# A nanobody against 4a-hydroxytetrahydrobiopterin dehydratase

The starting design is a 117-residue nanobody that sets its three CDR loops and part of its framework against 4a-hydroxytetrahydrobiopterin dehydratase from Alphaproteobacteria.

Target: MNEKLLSYFLENNWEVRSDNKTALKVFKFKDFKCAFSWMILLAFVSENQNHHPEWKNVYNKIEVTLTTHDLGMLSERDVNLAKEMDKEFEKYIQKV

Starting binder: QVQLQESGGGLVQPGGSLRLSCAASGFTFSKLILRWYRQAPGEEREFVAFISRKGGYSNYADSVKGRFTISRDNGKNTLYLQMNSLKPEDTAVYFCVATDKDNDFSWGQGTQVTVSS

Computed backbone of the complex, before any changes:
Amino acid sequence: MNEKLLSYFLENNWEVRSDNKTALKVFKFKDFKCAFSWMILLAFVSENQNHHPEWKNVYNKIEVTLTTHDLGMLSERDVNLAKEMDKEFEKYIQKV
Amino acid sequence: QVQLQESGGGLVQPGGSLRLSCAASGFTFSKLILRWYRQAPGEEREFVAFISRKGGYSNYADSVKGRFTISRDNGKNTLYLQMNSLKPEDTAVYFCVATDKDNDFSWGQGTQVTVSS
């Protein structure tokens, strides 16, 4: 596993699991509409990258798990998607 | 609970520069993701810049790219925002924001930046 690849996840609050095979992060939003709109935006991003997350939405939270299934481990494709997820999430952060 | 205190705001002419600082306590600084947000009168708070735990990754709002630089000094527990080529539309209260390992957010009190002739 490339040390630089792991550095992104670890520096950006992604939990790396299963001997570097998956990365997990929970995104918390103000409400359901914000969570779902972010999810829709990232669904289009995922399709453009031809790389898709495993994810679950419960009200204002989206739990995302990233892995590269054909490799059975994390790859730069996971980092690229994570970067877009983190970047777009900044637009949704508000004081609670 | 993370405690955040901004400083360095003030009045500056268009084209000028300011450097904002944010001192953090009440948590291990090197484990925080840090951000600057700003709020102009009558507007919602907006994202300005982000920096990862060790400073290896940063990102900026399009409106400030090339003019602002976010940085951190984990030895001094301090976050910085260097603001160059300031414009009247940069006038706002600037907030330091921290995210801990549980993805909870803490906000500072804010420091006023006014860009005017």
């Amino acid at each position: 596993m490339n040390e630089k690849l792991l550095s992104y996840f670890l520096e950006n609050n992604w939990e790396v699991r299963s001997d570097n095979k998956t990365a997990l992060k929970v995104f918390k939003f103000k409400d359901f509409k914000c969570a779902f709109s972010w999810m829709i935006l990232l669904a289009f991003v995922s399709e453009n990258q031809n790389h898709h997350p495993e994810w679950k939405n419960v009200y204002n939270k989206i739990e995302v798990t990233l892995t590269t299934h054909d490799l059975g481990m994390l790859s730069e494709r996971d980092v690229n998607l994570a970067k877009e997820m983190d970047k777009e999430f900044e637009k949704y952060i508000q004081k609670v | 609970q993370v405690q955040l205190q901004e400083s360095g705001g003030g009045l500056v002419q268009p084209g000028g520069s300011l450097r904002l600082s944010c001192a953090a306590s009440g948590f291990t600084f090197s484990k925080l993701i840090l951000r600057w947000y700003r709020q102009a009168p009558g507007e919602e708070r907006e994202f300005v810049a982000f920096i990862s735990r060790k400073g290896g990754y940063s990102n900026y709002a399009d409106s400030v790219k090339g003019r602002f630089t976010i940085s951190r000094d984990n030895g001094k527990n301090t976050l910085y925002l260097q603001m160059n080529s300031l414009k009247p539309e940069d006038t706002a209260v600037y907030f330091c924001v921290a995210t801990d390992k549980d993805n909870d957010f803490s906000w500072g009190q804010g420091t006023q930046v006014t860009v005017s002739s």

Residues are numbered sequentially along each chain, not by an antibody scheme. The binder's CDR2 gathers around target Glu11, at the end of a helix. In CDR1, Ile33 rests on target Asn12 and Asn13, while Arg35 pairs with target Glu90 on a second helix. CDR3 reaches target Val26 on a strand, as well as Phe89 and Ile93.

All structures and outcomes here are computed predictions, untested by experiment. Each mutant is made from, and compared with, the baseline: the best design so far.

## CDR1, CDR2 and the two helices

What do Gly55Arg and Asn59Asp do together in CDR2? The mutant is predicted to bind much more weakly. Arg55 only grazes target Glu11, as glycine does, and Asp59 loses a faint contact with target Lys87. The backbone of binder Lys54 also loses its hydrogen bond to Glu11, but these small changes hardly explain so large an effect.

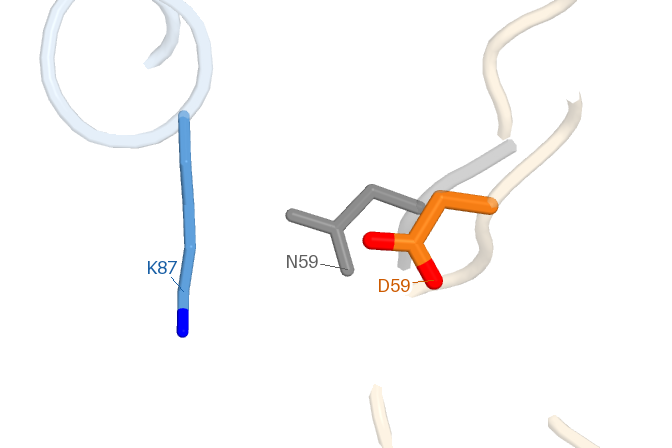
Asn59Asp is shown near target Lys87, with the old side chain in gray, the new one in orange and the target in blue. Dashes in these pictures mark polar contacts in a single prediction; only those that persist from model to model count as bonds in the text.

How does Ile33His fare alongside Tyr57Thr? The pair is predicted to be very harmful. In the baseline, Ile33 lies against target Asn12 and Asn13, while Tyr57 in CDR2 covers target Ser7, Tyr8 and Glu11. The mutant cannot be placed reliably on the target, so its contacts are unknown, and neither mutation can be singled out.

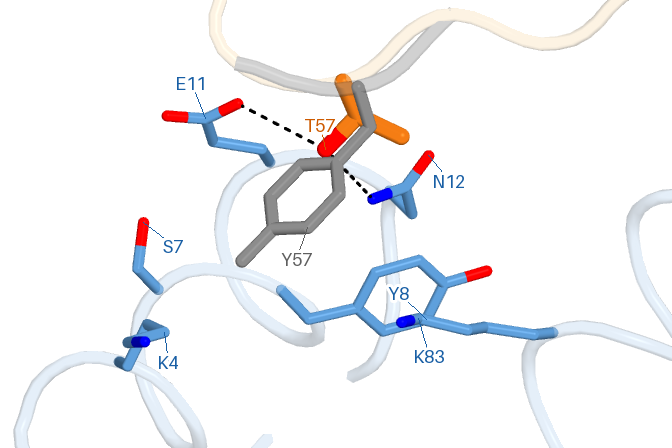
Tyr57Thr is shown with target residues including Ser7, Tyr8 and Glu11.

What happens with Arg35Trp in CDR1? The modelled interaction gets weaker. Tryptophan still touches target Glu90 and Ile93, but a hydrogen bond replaces the salt bridge to Glu90, and binder Tyr37 loses its bond to that side chain. A neutral ring probably suits this acidic spot less well than a positive charge.

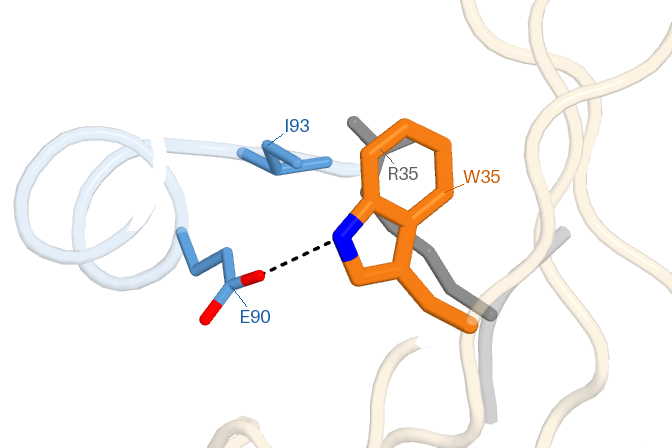
Arg35Trp is shown beside target Glu90 and Ile93.

What about Ser52Ile in CDR2? It is expected to hurt. Isoleucine touches target Tyr8, Glu11 and Asn12 but cannot make serine's hydrogen bond to Glu11. Binder Gly56 and Tyr57 lose hydrogen bonds too, suggesting that the branched side chain crowds the loop.

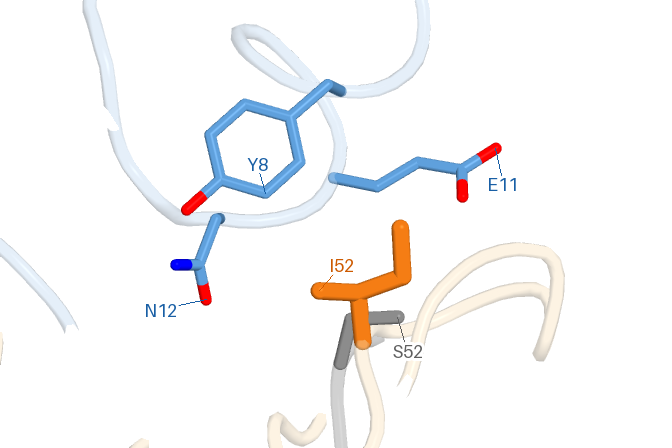
Ser52Ile is shown among target Tyr8, Glu11 and Asn12.

Where does Ser52Gly with Arg53Met lead? The combination is predicted to impair binding. Gly52 gives up the hydrogen bond to target Glu11, Met53 lacks arginine's bond to target Asn13, and neither fits snugly against Glu11. That looser fit may outweigh the new backbone bonds to Glu11 from binder Met53 and Gly55.

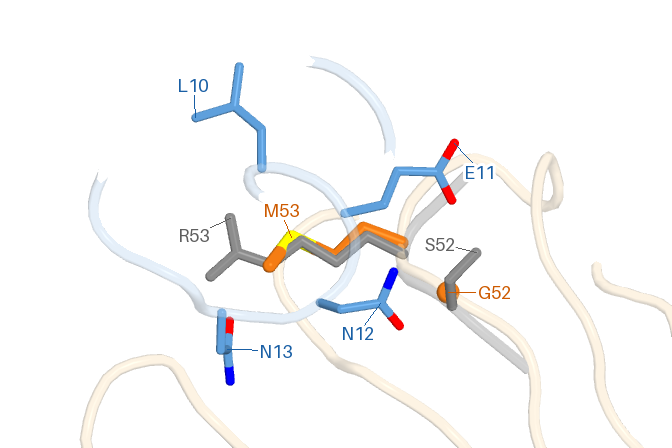
Ser52Gly and Arg53Met are shown along target Leu10 to Asn13.

How do Lys54Arg and Tyr57His affect the same loop? This mutant is predicted to bind more weakly. Arg54 keeps the backbone hydrogen bond to target Glu11 but no longer nestles against it. His57 touches only target Tyr8, where tyrosine also spans Ser7 and Glu11. Reduced coverage of the helix is a plausible cause.

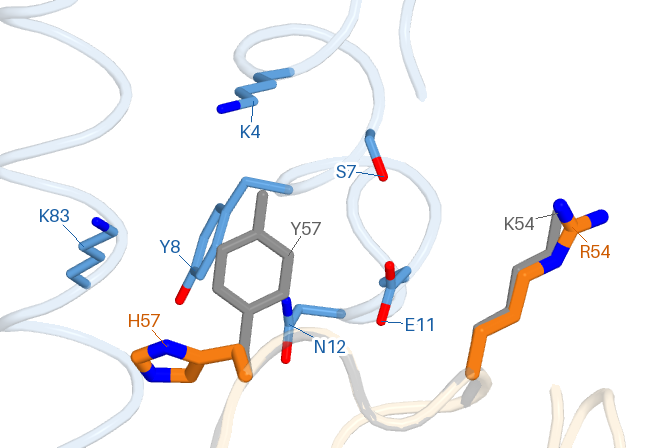
Lys54Arg and Tyr57His are shown near target Ser7, Tyr8 and Glu11.

What does Arg53Ile do alone? It is predicted to be harmless, with no real gain, so the baseline stays. Isoleucine keeps both the close contact and the backbone-to-backbone hydrogen bond with target Glu11. Arginine's charge and its bond to target Asn13 therefore seem dispensable.

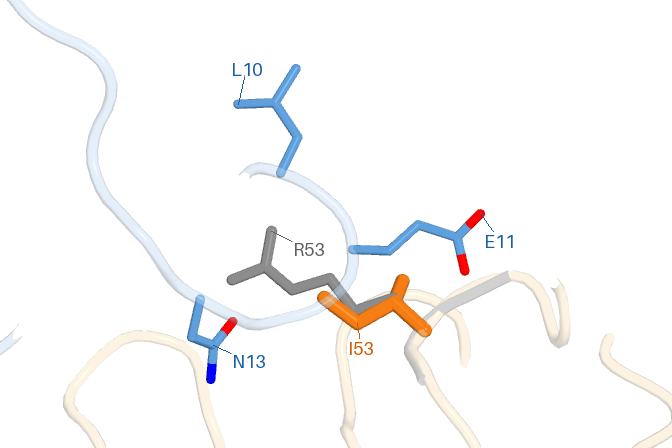
Arg53Ile is shown with target Leu10, Glu11 and Asn13.

Back in CDR1, what is the effect of Arg35Thr? It is predicted to impair binding severely, and no dependable binding arrangement emerges. Short, neutral threonine cannot form the salt bridge with target Glu90 and may also fall short of Ile93. Tryptophan still reaches both, which could explain its milder penalty.

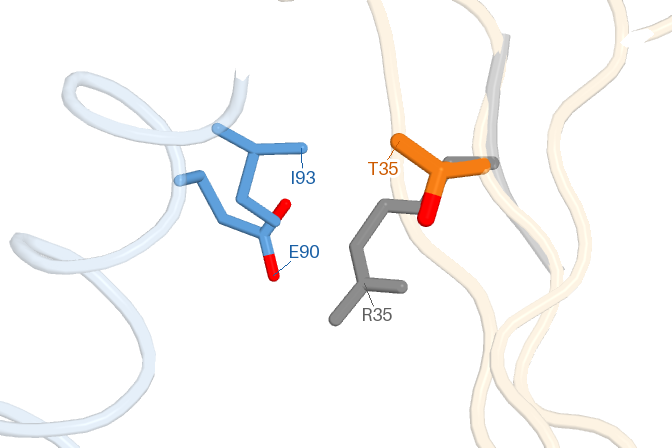
Arg35Thr is laid onto the earlier design's pose, beside target Glu90 and Ile93.

What comes of pairing Phe50Gln with Gly55Tyr in CDR2? The mutations are expected to hurt badly. The baseline's Phe50 leans on target Glu90 and its Gly55 skims target Glu11, but the mutant's position is too uncertain to give contacts. Losing the ring at 50 or the flexible glycine at 55 could be responsible.

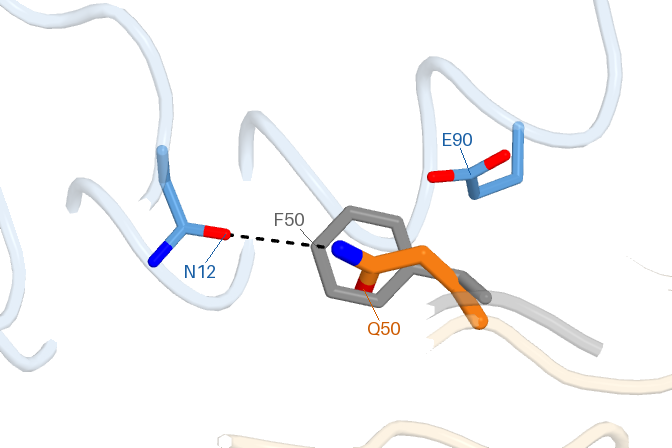
Phe50Gln is shown with target Asn12 and Glu90.

What if Ile33Tyr accompanies Arg35Thr? The modelled interaction gets much weaker, and the binder's placement is uncertain. Tyrosine adds bulk where isoleucine meets target Asn12 and Asn13, but its effect cannot be read, since Arg35Thr, opposite target Glu90, is very costly alone.

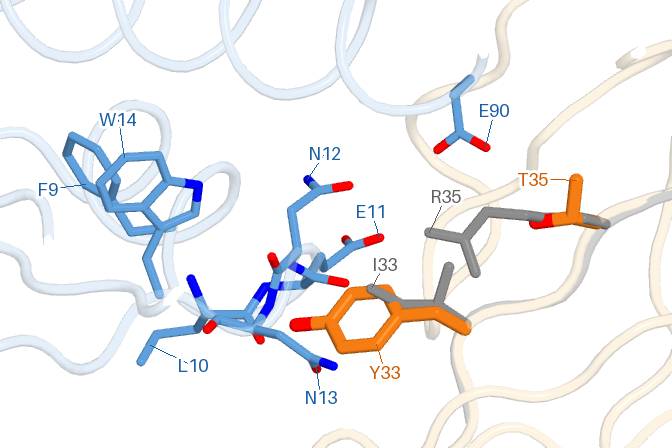
Ile33Tyr and Arg35Thr are laid onto the earlier design's pose, near target Asn12, Asn13 and Glu90.

How does Tyr57Met fare in CDR2? It is predicted to be harmful. Methionine still touches target Tyr8 and Glu11, but loses the contact with Ser7 and the hydrogen bond to the Tyr8 backbone. A slim, flexible chain probably covers this helix less well than a broad ring.

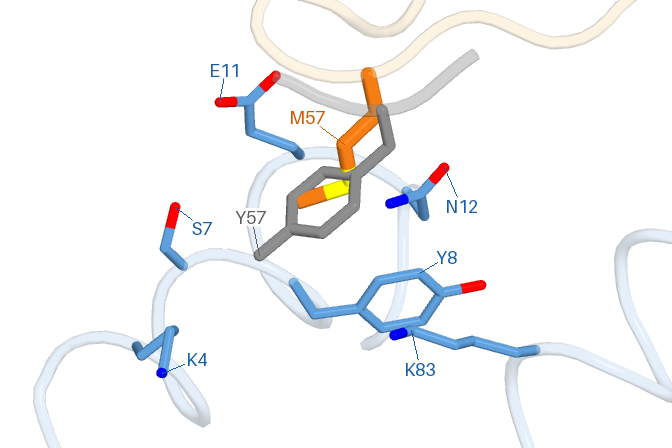
Tyr57Met is shown facing target Ser7, Tyr8 and Glu11.

What does Ile33Thr do in CDR1? It is predicted to improve binding, and this mutant becomes the baseline. Threonine only brushes target Glu11, Asn12 and Asn13. Binder Phe50 gains a contact with Asn12, while binder Asn103 loses its hydrogen bond to Asn13. A small polar residue may suit this polar loop better than isoleucine, though the contacts alone do not settle it.

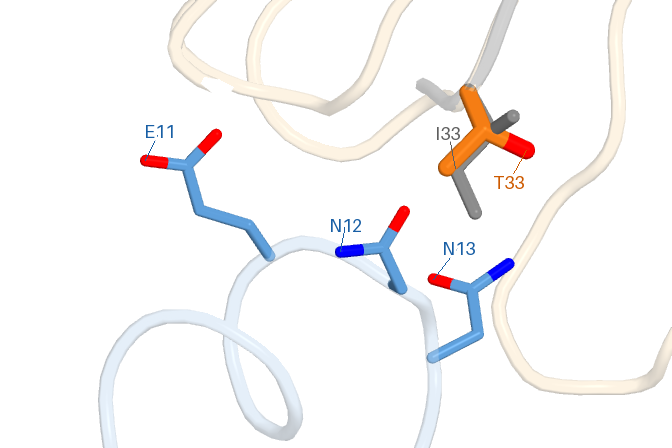
Ile33Thr is shown beside target Glu11, Asn12 and Asn13.

What follows from Arg53Thr with Gly56Arg in CDR2? The mutant is predicted to bind more tightly, so both mutations join the baseline. Thr53 keeps its hold on target Glu11 while giving up hydrogen bonds to Leu10 and Asn13. Arg56 adds a salt bridge to Glu11 and a hydrogen bond to target Ser7, although CDR3 loses its links to target Lys28. Moving the positive charge may serve Glu11 better, but neither mutation is tested alone.

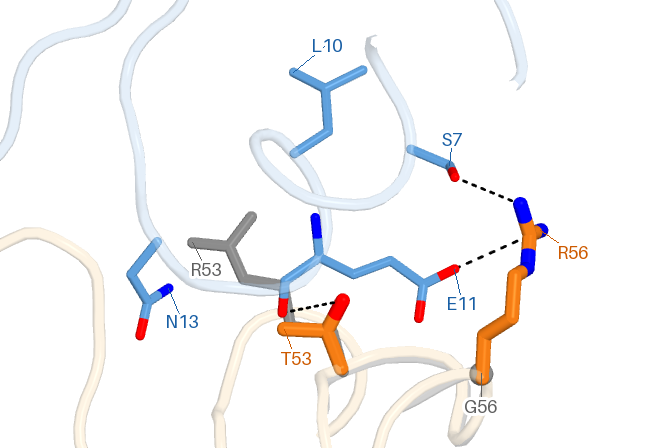
Arg53Thr and Gly56Arg are shown with target Ser7, Leu10, Glu11 and Asn13.

## CDR3 and its neighbouring loops

How do Lys31Arg in CDR1 and Phe105Asp in CDR3 combine? They are predicted to be very harmful. Arg31 loses a faint contact with target Asn13. Phe105 lies against target Phe89 and Ile93, whereas Asp105 hardly reaches Ile93. A charge is probably a poor match for this hydrophobic patch, though the two effects are not separated.

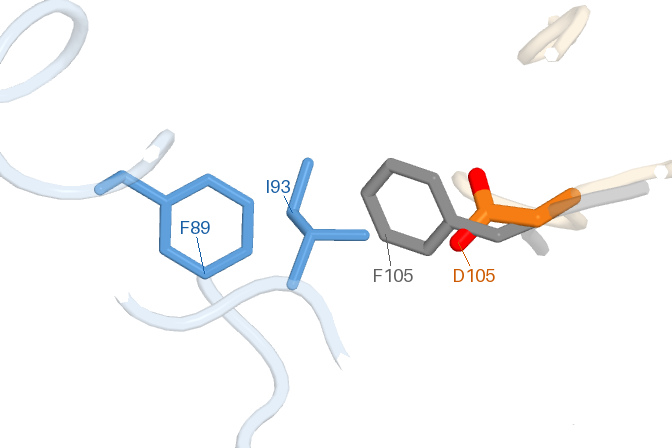
Phe105Asp is shown beside target Phe89 and Ile93.

What about Ser52Asn in CDR2 with Thr99Ser in CDR3? The modelled interaction gets weaker. Asn52 keeps serine's contacts with target Glu11, and Ser99 grazes target Asn13 as threonine does. However, the backbones of binder Lys54 and Arg56 lose their hydrogen bonds to Glu11, and binder Phe50 leaves target Asn12. The larger residue at 52 may unsettle the loop.

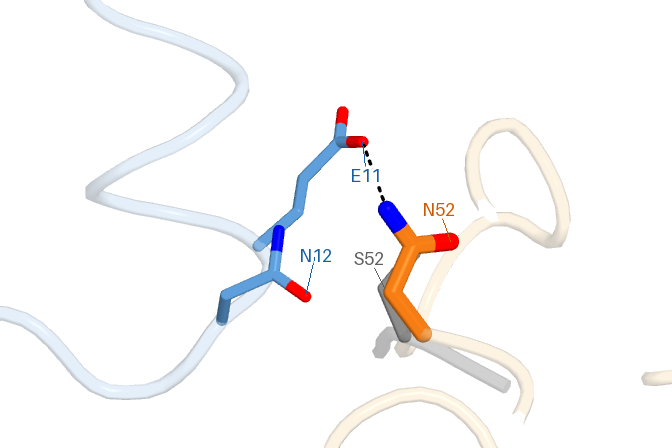
Ser52Asn is shown with target Glu11 and Asn12.

What do Lys101Gln and Asn103Trp do in CDR3? Together they are predicted to be helpful, and both enter the baseline. Gln101 touches target Asn13 more lightly than lysine does. Trp103 trades a hydrogen bond to the backbone of target Val26 for one to that of Asn13, and spreads across Leu24, Lys25 and Val26. Binder Asp102 and Asp104 regain their links to target Lys28. Broader coverage of the strand may outweigh the hydrogen bonds to target Glu11 that binder Ser52 and Lys54 lose.

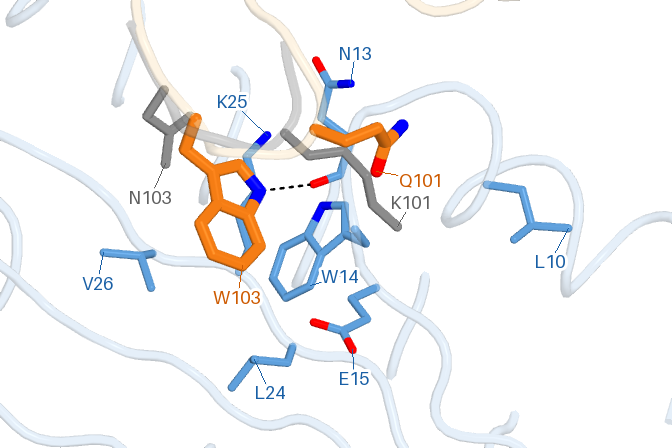
Lys101Gln and Asn103Trp are shown with target residues including Asn13, Leu24, Lys25 and Val26.

What is the effect of Phe105Tyr? Predicted binding is about the same, and the baseline stays. Tyrosine rests on target Phe89 and Ile93 just as phenylalanine does, suggesting that the ring matters and the hydroxyl adds little.

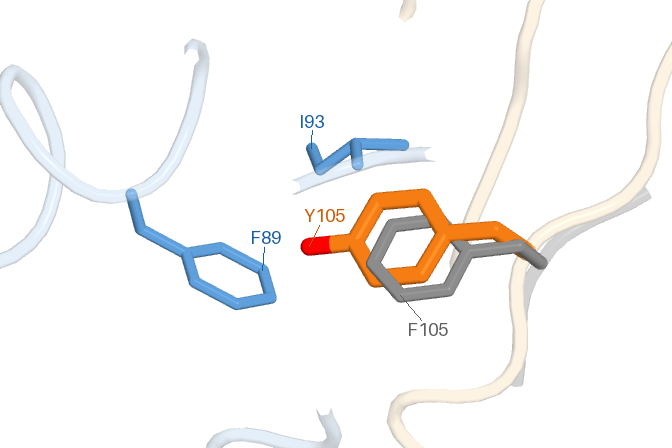
Phe105Tyr is shown against target Phe89 and Ile93.

Where does Lys54Gly in CDR2 with Phe105Val lead? The pair is expected to hurt. Gly54 swaps side-chain contact with target Glu11 for a backbone hydrogen bond. Val105 loses target Phe89 and only skims Ile93, Gln94 and Val96. Valine may be too short for this patch, though either mutation could contribute.

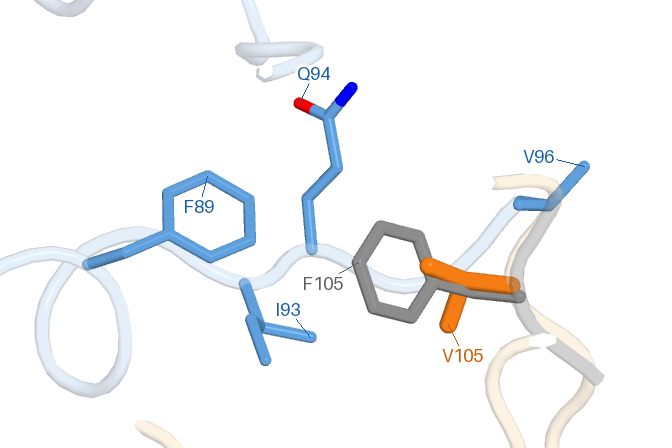
Phe105Val is shown with target Phe89, Ile93, Gln94 and Val96.

How does Tyr57Trp fare in CDR2? It is predicted to be harmless but no better, so tyrosine stays. Tryptophan lacks tyrosine's hydrogen bonds to target Ser7 and Tyr8, yet covers both residues and Glu11. Broad aromatic contact seems to matter more here than those bonds.

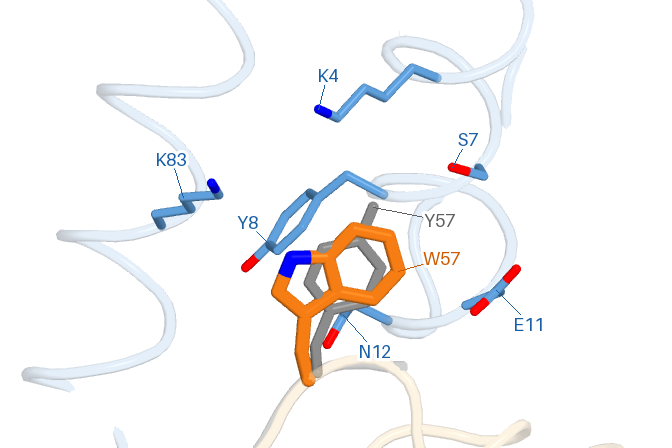
Tyr57Trp is shown alongside target Ser7, Tyr8 and Glu11.

## The whole interface

The best design carries Ile33Thr, Arg53Thr, Gly56Arg, Lys101Gln and Asn103Trp. It is predicted to bind much more tightly than the starting design, with a confidently modelled interface.

Final binder: QVQLQESGGGLVQPGGSLRLSCAASGFTFSKLTLRWYRQAPGEEREFVAFISTKGRYSNYADSVKGRFTISRDNGKNTLYLQMNSLKPEDTAVYFCVATDQDWDFSWGQGTQVTVSS

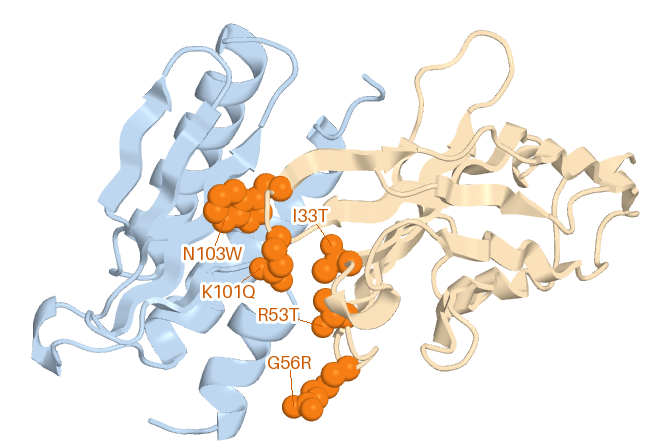
The final complex is shown with the target in pale blue, the binder in pale orange and the side chains that differ from the start as orange spheres.

Around target Glu90, the predictions favor a long, positive side chain at binder position 35, flanked by aromatic Tyr37, Phe47 and Phe50. Next to it, target Phe89 and Ile93 suit a phenylalanine or tyrosine at binder 105.

Around target Glu11, they favor serine at binder 52, a large aromatic ring at 57, and arginine at 56 together with threonine at 53. Small, polar threonine suits binder 33, opposite the target's asparagines. Tryptophan at 103, tested only with glutamine at 101, covers the target's strand.

The predictions argue against removing the charge at binder 35, adding bulk at 52 or shrinking the side chain at 57. Paired mutations also caution against rings at 33 and against losing the rings at 50 and 105.